Student: The target is a DUF3786 domain-containing protein from Alphaproteobacteria, with this sequence: MIVGDCRVFAIESGITEAVENLSQLALGFFVIYVGGRAFGVRQPDASMLGCSFNAVEYRLQRRGTHVAPIPDDVPAAEVAAAYLDAFYRDTARTDYFGISRHQFVDALQSSGAIWAPDGDEAFDDGSHILQFDVDSRVRIIAFLNTGAPDDLPQTISEEWMGADLFYAIVSGWKTLFSMERTNRLKAITTRPPAV

The starting nanobody, numbered sequentially along its chain, is: EVQLVESGGGLVQAGGSLRLSCAASGFTFDILLAYWYRQAPGKEREWVAAITYGGNTLYADSVKGRFTISRDNSKNTVYLQMNSLKPEDTAVYYCNVLVALSRGEAGEYWGQGTQVTVSS

The predicted pose of the binder on its target:
Amino acid sequence: MIVGDCRVFAIESGITEAVENLSQLALGFFVIYVGGRAFGVRQPDASMLGCSFNAVEYRLQRRGTHVAPIPDDVPAAEVAAAYLDAFYRDTARTDYFGISRHQFVDALQSSGAIWAPDGDEAFDDGSHILQFDVDSRVRIIAFLNTGAPDDLPQTISEEWMGADLFYAIVSGWKTLFSMERTNRLKAITTRPPAV
Amino acid sequence: EVQLVESGGGLVQAGGSLRLSCAASGFTFDILLAYWYRQAPGKEREWVAAITYGGNTLYADSVKGRFTISRDNSKNTVYLQMNSLKPEDTAVYYCNVLVALSRGEAGEYWGQGTQVTVSS
């Protein structure tokens, strides 16, 4: 199931097995397309989709608030490098677009700009996705943490799109996923008991 | 201004077929998502089928194998082919679409509904 345009922005999911546990929801995969590139583990048993669904709900509920003190004209590669440096590397860097490392980390965490990998097994391929609200648009920056800084530019995808269209795609995915899961749960509960 | 025109409903005998159409106009881009819902008298509205921009389809169990959702992007039209109709398929059928109005704008629209009556 794919919602959106994979060449710009889309969410793809697949349910292998729906479960009644409300914290898990289903076994399957959840992948985000940015600029024609897929981010996430696309395997039938990649993760339980409860975290993916909760991240989508959180993002929708906080629409317009994913704002961080990063100038709009900072290239995506510099944002990605600063993020990986601040969260994963112990370097001597002290300035992050005019603020301290601590302020930069706090701003990204408190704004909810970090969509992935925020503890989500769906992104165990090293995928990182930042989504910012910028007036009537969103900025999406996706990249991989390969452990090799020279490889980072090769992994980056960036899109700017209207906020209404972005959030409509995200909300549309939530609706379709909920329908698919409910349908698969009904099929399980209407199955005759084993003889 | 976005407009939805539903057609193809009517009275049909059990075992018969109908094809519903939902034609959308008044926008620059495409239908991102389309749904068919139905509501029988005295019941809650229920989802029947969905189709994505890329043509991925999903069906309610009660209609799977009998109903087919499809789309013609050149006409911005969504179809519901209903085969092997049963009296329990009697309902008002609603088209619901999520539309890209422009590169940055989207909207959700509902049709007025079309009656399908299946006689035994």

Tutor: All structures and binding effects here are predictions, not measurements, and may be mistaken.

Student: Would Leu33Tyr with Asn56Gly be a step backward for this binder?

Tutor: Yes, predicted binding worsens sharply. The binder's Leu33, in CDR1, rests against the target's Val3 and Gly172, and its Asn56, in CDR2, hydrogen-bonds to the target's Ile2 backbone. The variant has no reliable pose. Tyrosine may crowd the site, or glycine may loosen the loop.

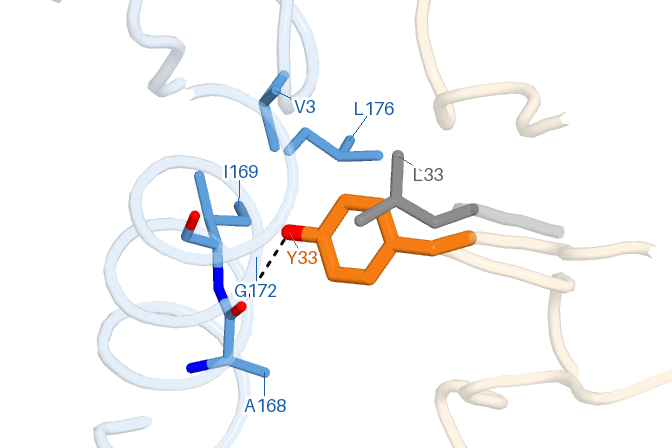
Leu33Tyr near the target's Val3 and Gly172, with the old side chain gray, the new one orange and target residues blue. In every panel, a dashed line is a polar contact in that particular model; the discussion ignores those that don't recur across predictions.

Student: Does the variant with Leu98Glu and Glu105His, both in CDR3, show enhanced affinity over the baseline?

Tutor: No, predicted affinity is greatly diminished, and the docking becomes uncertain. Replacing Glu105 removes a like charge near the target's Asp164, but Leu98Glu puts a charge where leucine met the target's Ala168. Burying that charge might outweigh any relief.

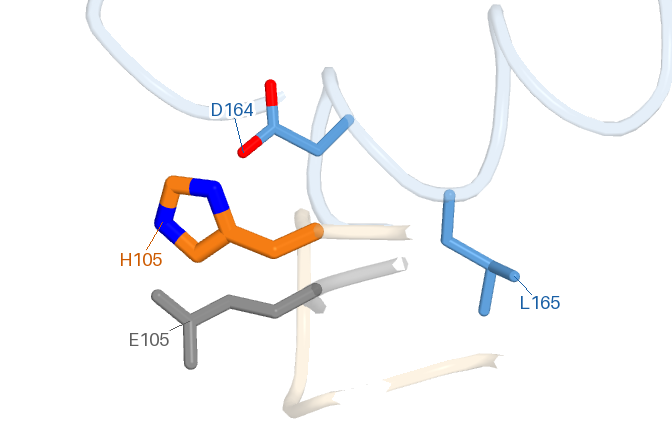
Glu105His overlaid on the baseline pose, near the target's Asp164 and Leu165.

Student: I need a binder at least as good as the baseline. Does Thr52Asn with Leu58Tyr and Ala106Leu clear that bar?

Tutor: No, it is predicted to fall far short. In CDR2, Thr52 grazes the target's Ile2 and Leu176, while Leu58 lies against its Met179 and Glu180. In CDR3, Ala106 meets the target's Leu165. With three mutations and no dependable pose, the cause stays open.

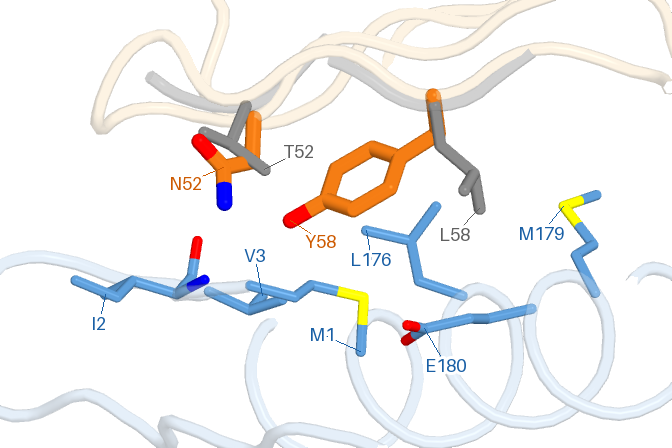
Leu58Tyr and Thr52Asn overlaid on the baseline pose, near the target's Ile2, Leu176 and Met179.

Student: How is the thermodynamic favourability of binding affected by Leu32Gly?

Tutor: It goes down steeply in the prediction, leaving no convincing pose. Leu32 only brushes the target's Leu165 and Ile169, so contacts alone hardly explain this. Glycine may both remove hydrophobic cover and make CDR1 too flexible.

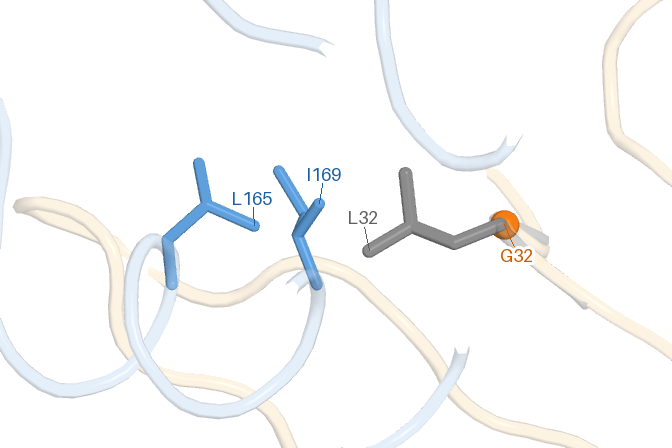
Leu32Gly overlaid on the baseline pose, near the target's Leu165 and Ile169.

Student: Would Ala100Pro set the binder back?

Tutor: Yes, modelled binding becomes much worse, with no trustworthy placement. Ala100 makes only slight contact with the target's Leu165. Proline restricts the backbone and lacks an amide hydrogen, so it may distort CDR3.

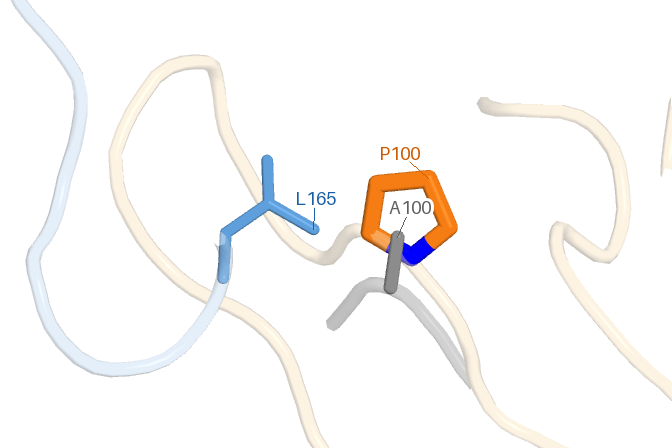
Ala100Pro beside the target's Leu165.

Student: Do Leu33Phe, Asn56Tyr and Gly104Val together enhance affinity?

Tutor: No, computed affinity is far lower, and the pose is unresolved. Rings replace the leucine against the target's Val3 and the asparagine bonded to its Ile2. Valine replaces a CDR3 glycine skimming the target from Gly162 to Leu165. Any of them could be too bulky.

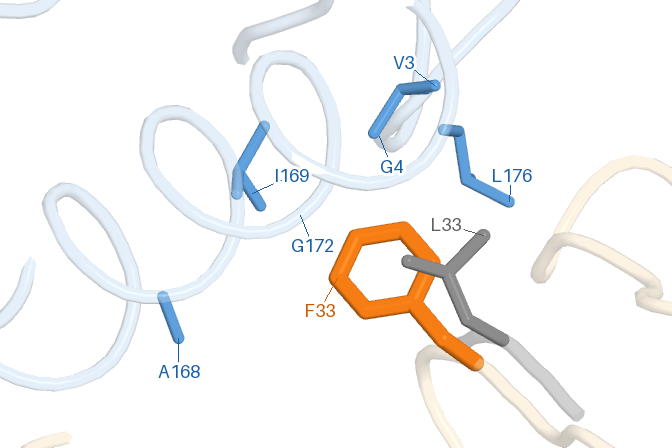
Leu33Phe near the target's Val3, Ile169 and Gly172.

Student: Is the variant with Asp30Gly, Tyr53Leu and Gly104Asp at least as good as the baseline?

Tutor: Yes, and it is predicted to surpass it, becoming the new baseline. Asp104 now sits against the target's Gly162 and hydrogen-bonds to its backbone. Leu53, in CDR2, lightly touches the target's Gly4 and Asp5 loop, where tyrosine had no lasting contact. Position 30 has none before or after. The new bond plausibly helps, but its effect isn't isolated.

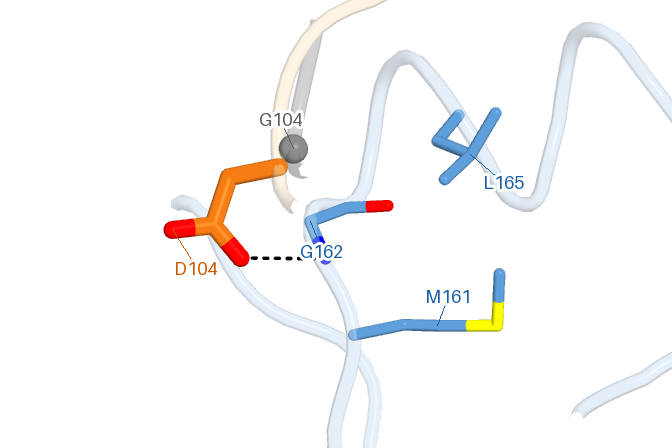
Gly104Asp near the target's Met161, Gly162 and Leu165.

Student: What happens to the favourability of binding with Thr52Ile and Ala106Thr?

Tutor: It is expected to drop greatly, and no clear pose emerges. Isoleucine removes the Thr52 hydroxyl near the target's Ile2, while threonine adds one where Ala106 met the target's Leu165. Either swap could mismatch the local polarity.

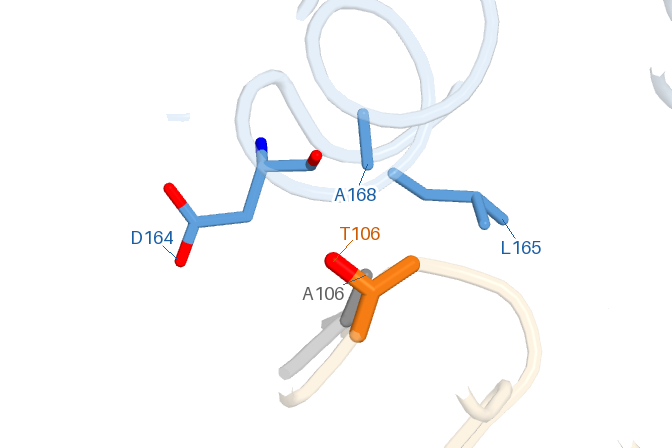
Ala106Thr overlaid on the baseline pose, near the target's Asp164, Leu165 and Ala168.

Student: Would Leu53Phe be a step backward?

Tutor: Yes, predicted binding worsens. Leucine's light touch on the target's Gly4 and Asp5 disappears, and phenylalanine finds no stable partner. Tyrosine had none either, suggesting that rings fit poorly beside this loop.

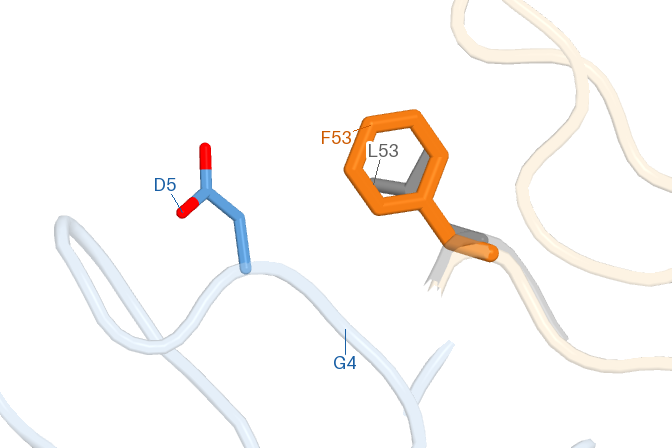
Leu53Phe near the target's Gly4 and Asp5.

Student: Does the variant with Leu58Lys, Asp104His and Ala106Ser show enhanced affinity?

Tutor: No, it is greatly diminished in the prediction, with no credible pose. It replaces the leucine on the target's Met179, the aspartate bonded to its Gly162 and the alanine on its Leu165. Lysine might pair with the target's Glu180, but nothing here shows that it does.

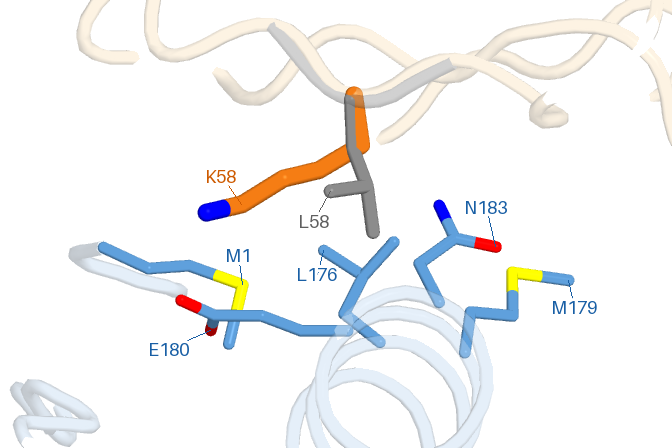
Leu58Lys overlaid on the baseline pose, near the target's Met179 and Glu180.

Student: Does Leu53Gly with Arg103Tyr at least match the baseline?

Tutor: No, its predicted binding falls short. Glycine loses the touch on the target's Gly4 and Asp5. In CDR3, Tyr103 skims the target's Gly162 and Leu165 just as arginine did. The binder's Leu32 gains packing on Leu165, apparently too little to compensate.

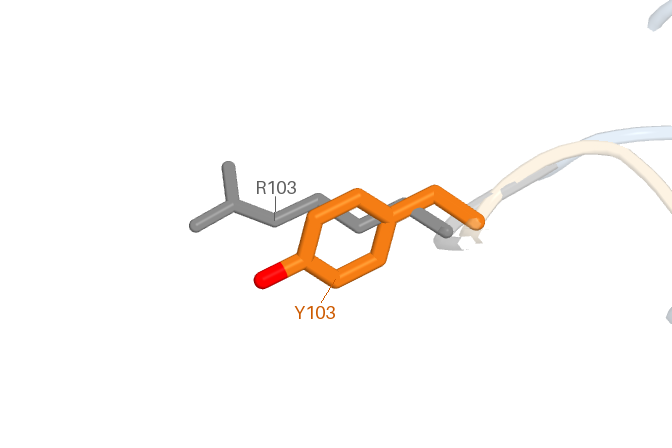
Arg103Tyr, with no target residue near enough to be drawn.

Student: How do Ala100Ile and Ala106Val affect the favourability of binding?

Tutor: It goes up in the prediction, so both join the baseline. Val106 keeps alanine's contact with the target's Leu165 and also reaches Ala168, while Ile100 makes no consistent contact. The binder's Leu32 settles on the target's Ile169, though Leu33 leaves Gly172 and Leu98 leaves Ala168. The hydrophobic packing on this helix seems to rearrange for the better.

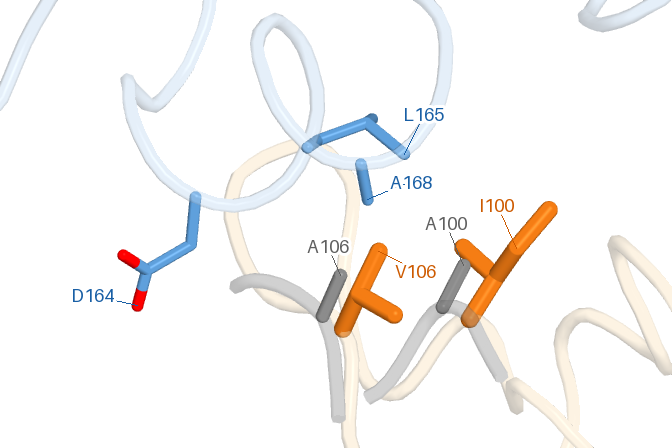
Ala106Val and Ala100Ile near the target's Asp164, Leu165 and Ala168.

Student: Would Val106Trp be a step backward?

Tutor: Yes, modelled binding worsens greatly. Tryptophan keeps the target's Ala168, lies against Asp164 and hydrogen-bonds to its backbone, but gives up Leu165. A compact side chain on that leucine seems worth more than the added bond.

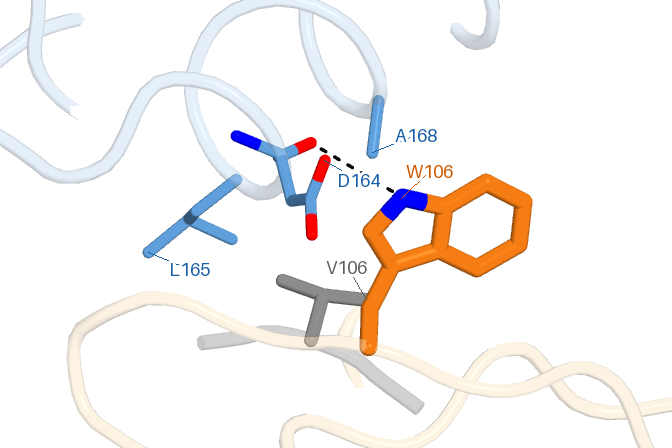
Val106Trp near the target's Asp164, Leu165 and Ala168.

Student: Is affinity enhanced by Tyr35Ser with Thr52Val?

Tutor: No, predicted affinity is much diminished, and the placement is unreliable. Serine removes the CDR1 ring resting on the target's Leu176. Valine keeps threonine's shape near the target's Met1, Ile2 and Leu176 but lacks its hydroxyl. Either loss could matter.

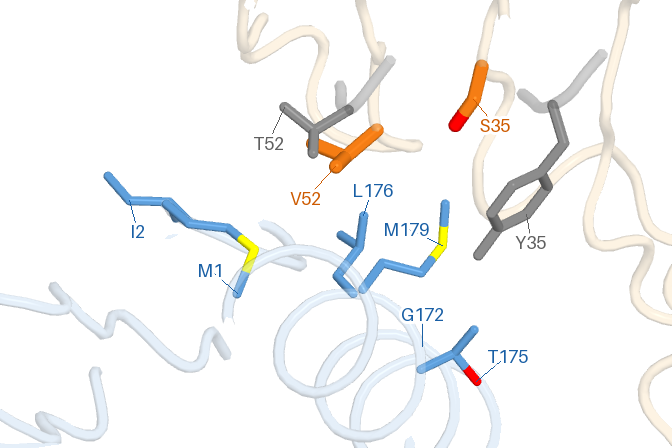
Thr52Val and Tyr35Ser near the target's Ile2, Leu176 and Met179.

Student: Does Asn56Ser with Tyr59Leu clear the bar set by the baseline?

Tutor: Yes, it is predicted to surpass it, and both are carried forward. Ser56 keeps the bond to the target's Ile2 backbone and adds contact with Met1. Leu59, in CDR2, bonds to the target's Asn183 through its own backbone, as tyrosine did. The binder's Thr52 now also bonds to the Ile2 backbone, and Ile100 meets the target's Leu165. The smaller serine may let CDR2 sit closer.

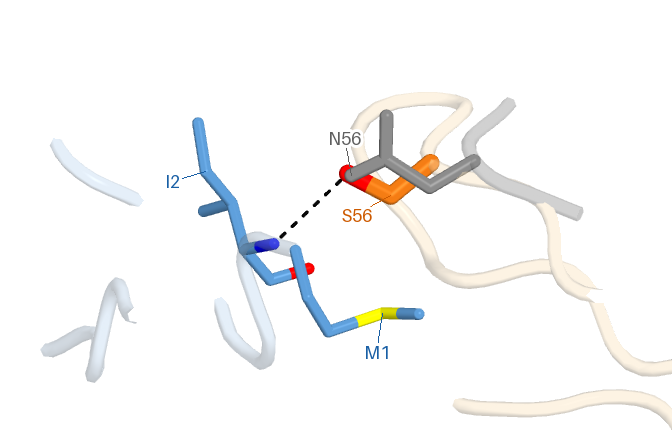
Asn56Ser beside the target's Met1 and Ile2.

Student: How does the favourability of binding respond to Leu33Arg with Glu105Pro?

Tutor: It falls steeply in the prediction, with no settled pose. Arginine brings a long, charged chain to where leucine met the target's Val3. Proline replaces a glutamate only grazing the target's Asp164, but could bend CDR3. Their effects can't be separated.

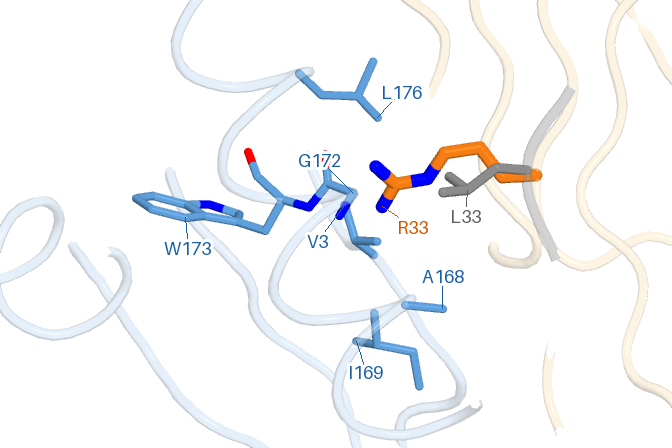
Leu33Arg overlaid on the baseline pose, near the target's Val3, Gly172 and Leu176.

Student: Would Gly54Ala be a step backward?

Tutor: No, it is a predicted step forward and enters the baseline. This CDR2 glycine only brushed the target's Gly4, whereas alanine nestles against its Ile2. The added methyl probably fills a small hydrophobic gap and may steady the loop.

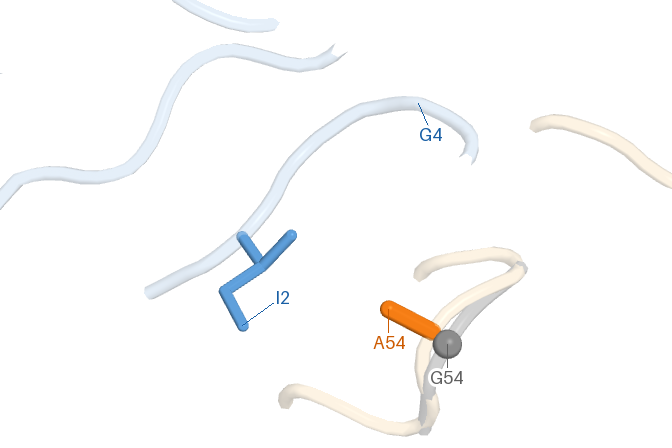
Gly54Ala near the target's Ile2 and Gly4.

Student: Does the variant with Leu53Gln and Leu58His show enhanced affinity?

Tutor: No, computed affinity is greatly diminished. Gln53 keeps the light touch on the target's Gly4 and Asp5, but His58 trades Met179 and Glu180 for Met1 and Leu176. The binder's Leu33 gains contact with Val3, while Leu32 loses Leu165, Tyr35 loses Leu176 and Ser56 loses Met1. Histidine may be shifting the whole interface, though it isn't tested alone.

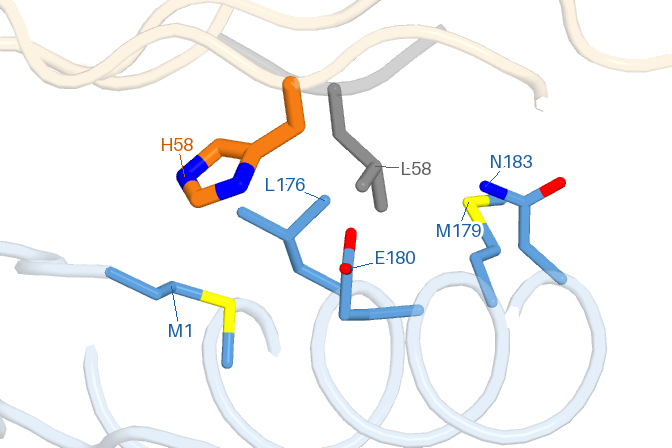
Leu58His near the target's Met1, Leu176, Met179 and Glu180.

Student: Which design is best overall?

Tutor: The one carrying Asp30Gly, Tyr53Leu, Gly54Ala, Asn56Ser, Tyr59Leu, Ala100Ile, Gly104Asp and Ala106Val. It is predicted to bind far better than the start, with a confidently modelled interface. Its sequence is: EVQLVESGGGLVQAGGSLRLSCAASGFTFGILLAYWYRQAPGKEREWVAAITLAGSTLLADSVKGRFTISRDNSKNTVYLQMNSLKPEDTAVYYCNVLVILSRDEVGEYWGQGTQVTVSS

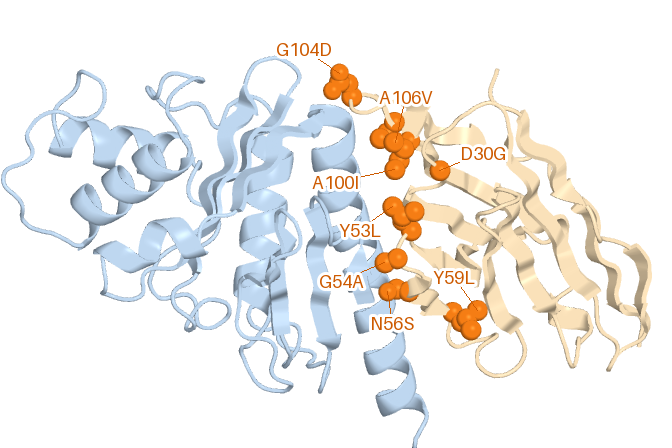
The final complex, with the target pale blue, the binder pale orange and side chains that differ from the start as orange spheres.

Student: So what does this target want from a binder?

Tutor: The predictions favor hydrophobic cover along its helix. The binder's Leu32, Ile100 and Val106 gather around the target's Leu165, with Leu32 also reaching Ala168 and Ile169. Farther along, the binder's Tyr35 covers Leu176, and its framework Trp47 joins Leu58 on Met179.

At the target's first strand, they favor small side chains: Thr52 and Ser56 hydrogen-bonding to the Ile2 backbone, and Ala54 against that same residue. Elsewhere, the binder's Leu53 touches the neighbouring loop, Asp104 rests on the target's Gly162, and the backbone at 59 bonds to its Asn183.

They disfavor glycine at binder position 32, proline at 100, phenylalanine at 53 and tryptophan at 106. Every variant replacing Leu33, Thr52 or Leu58 also fares much worse, though always alongside other mutations, so keeping those three is a more tentative lesson.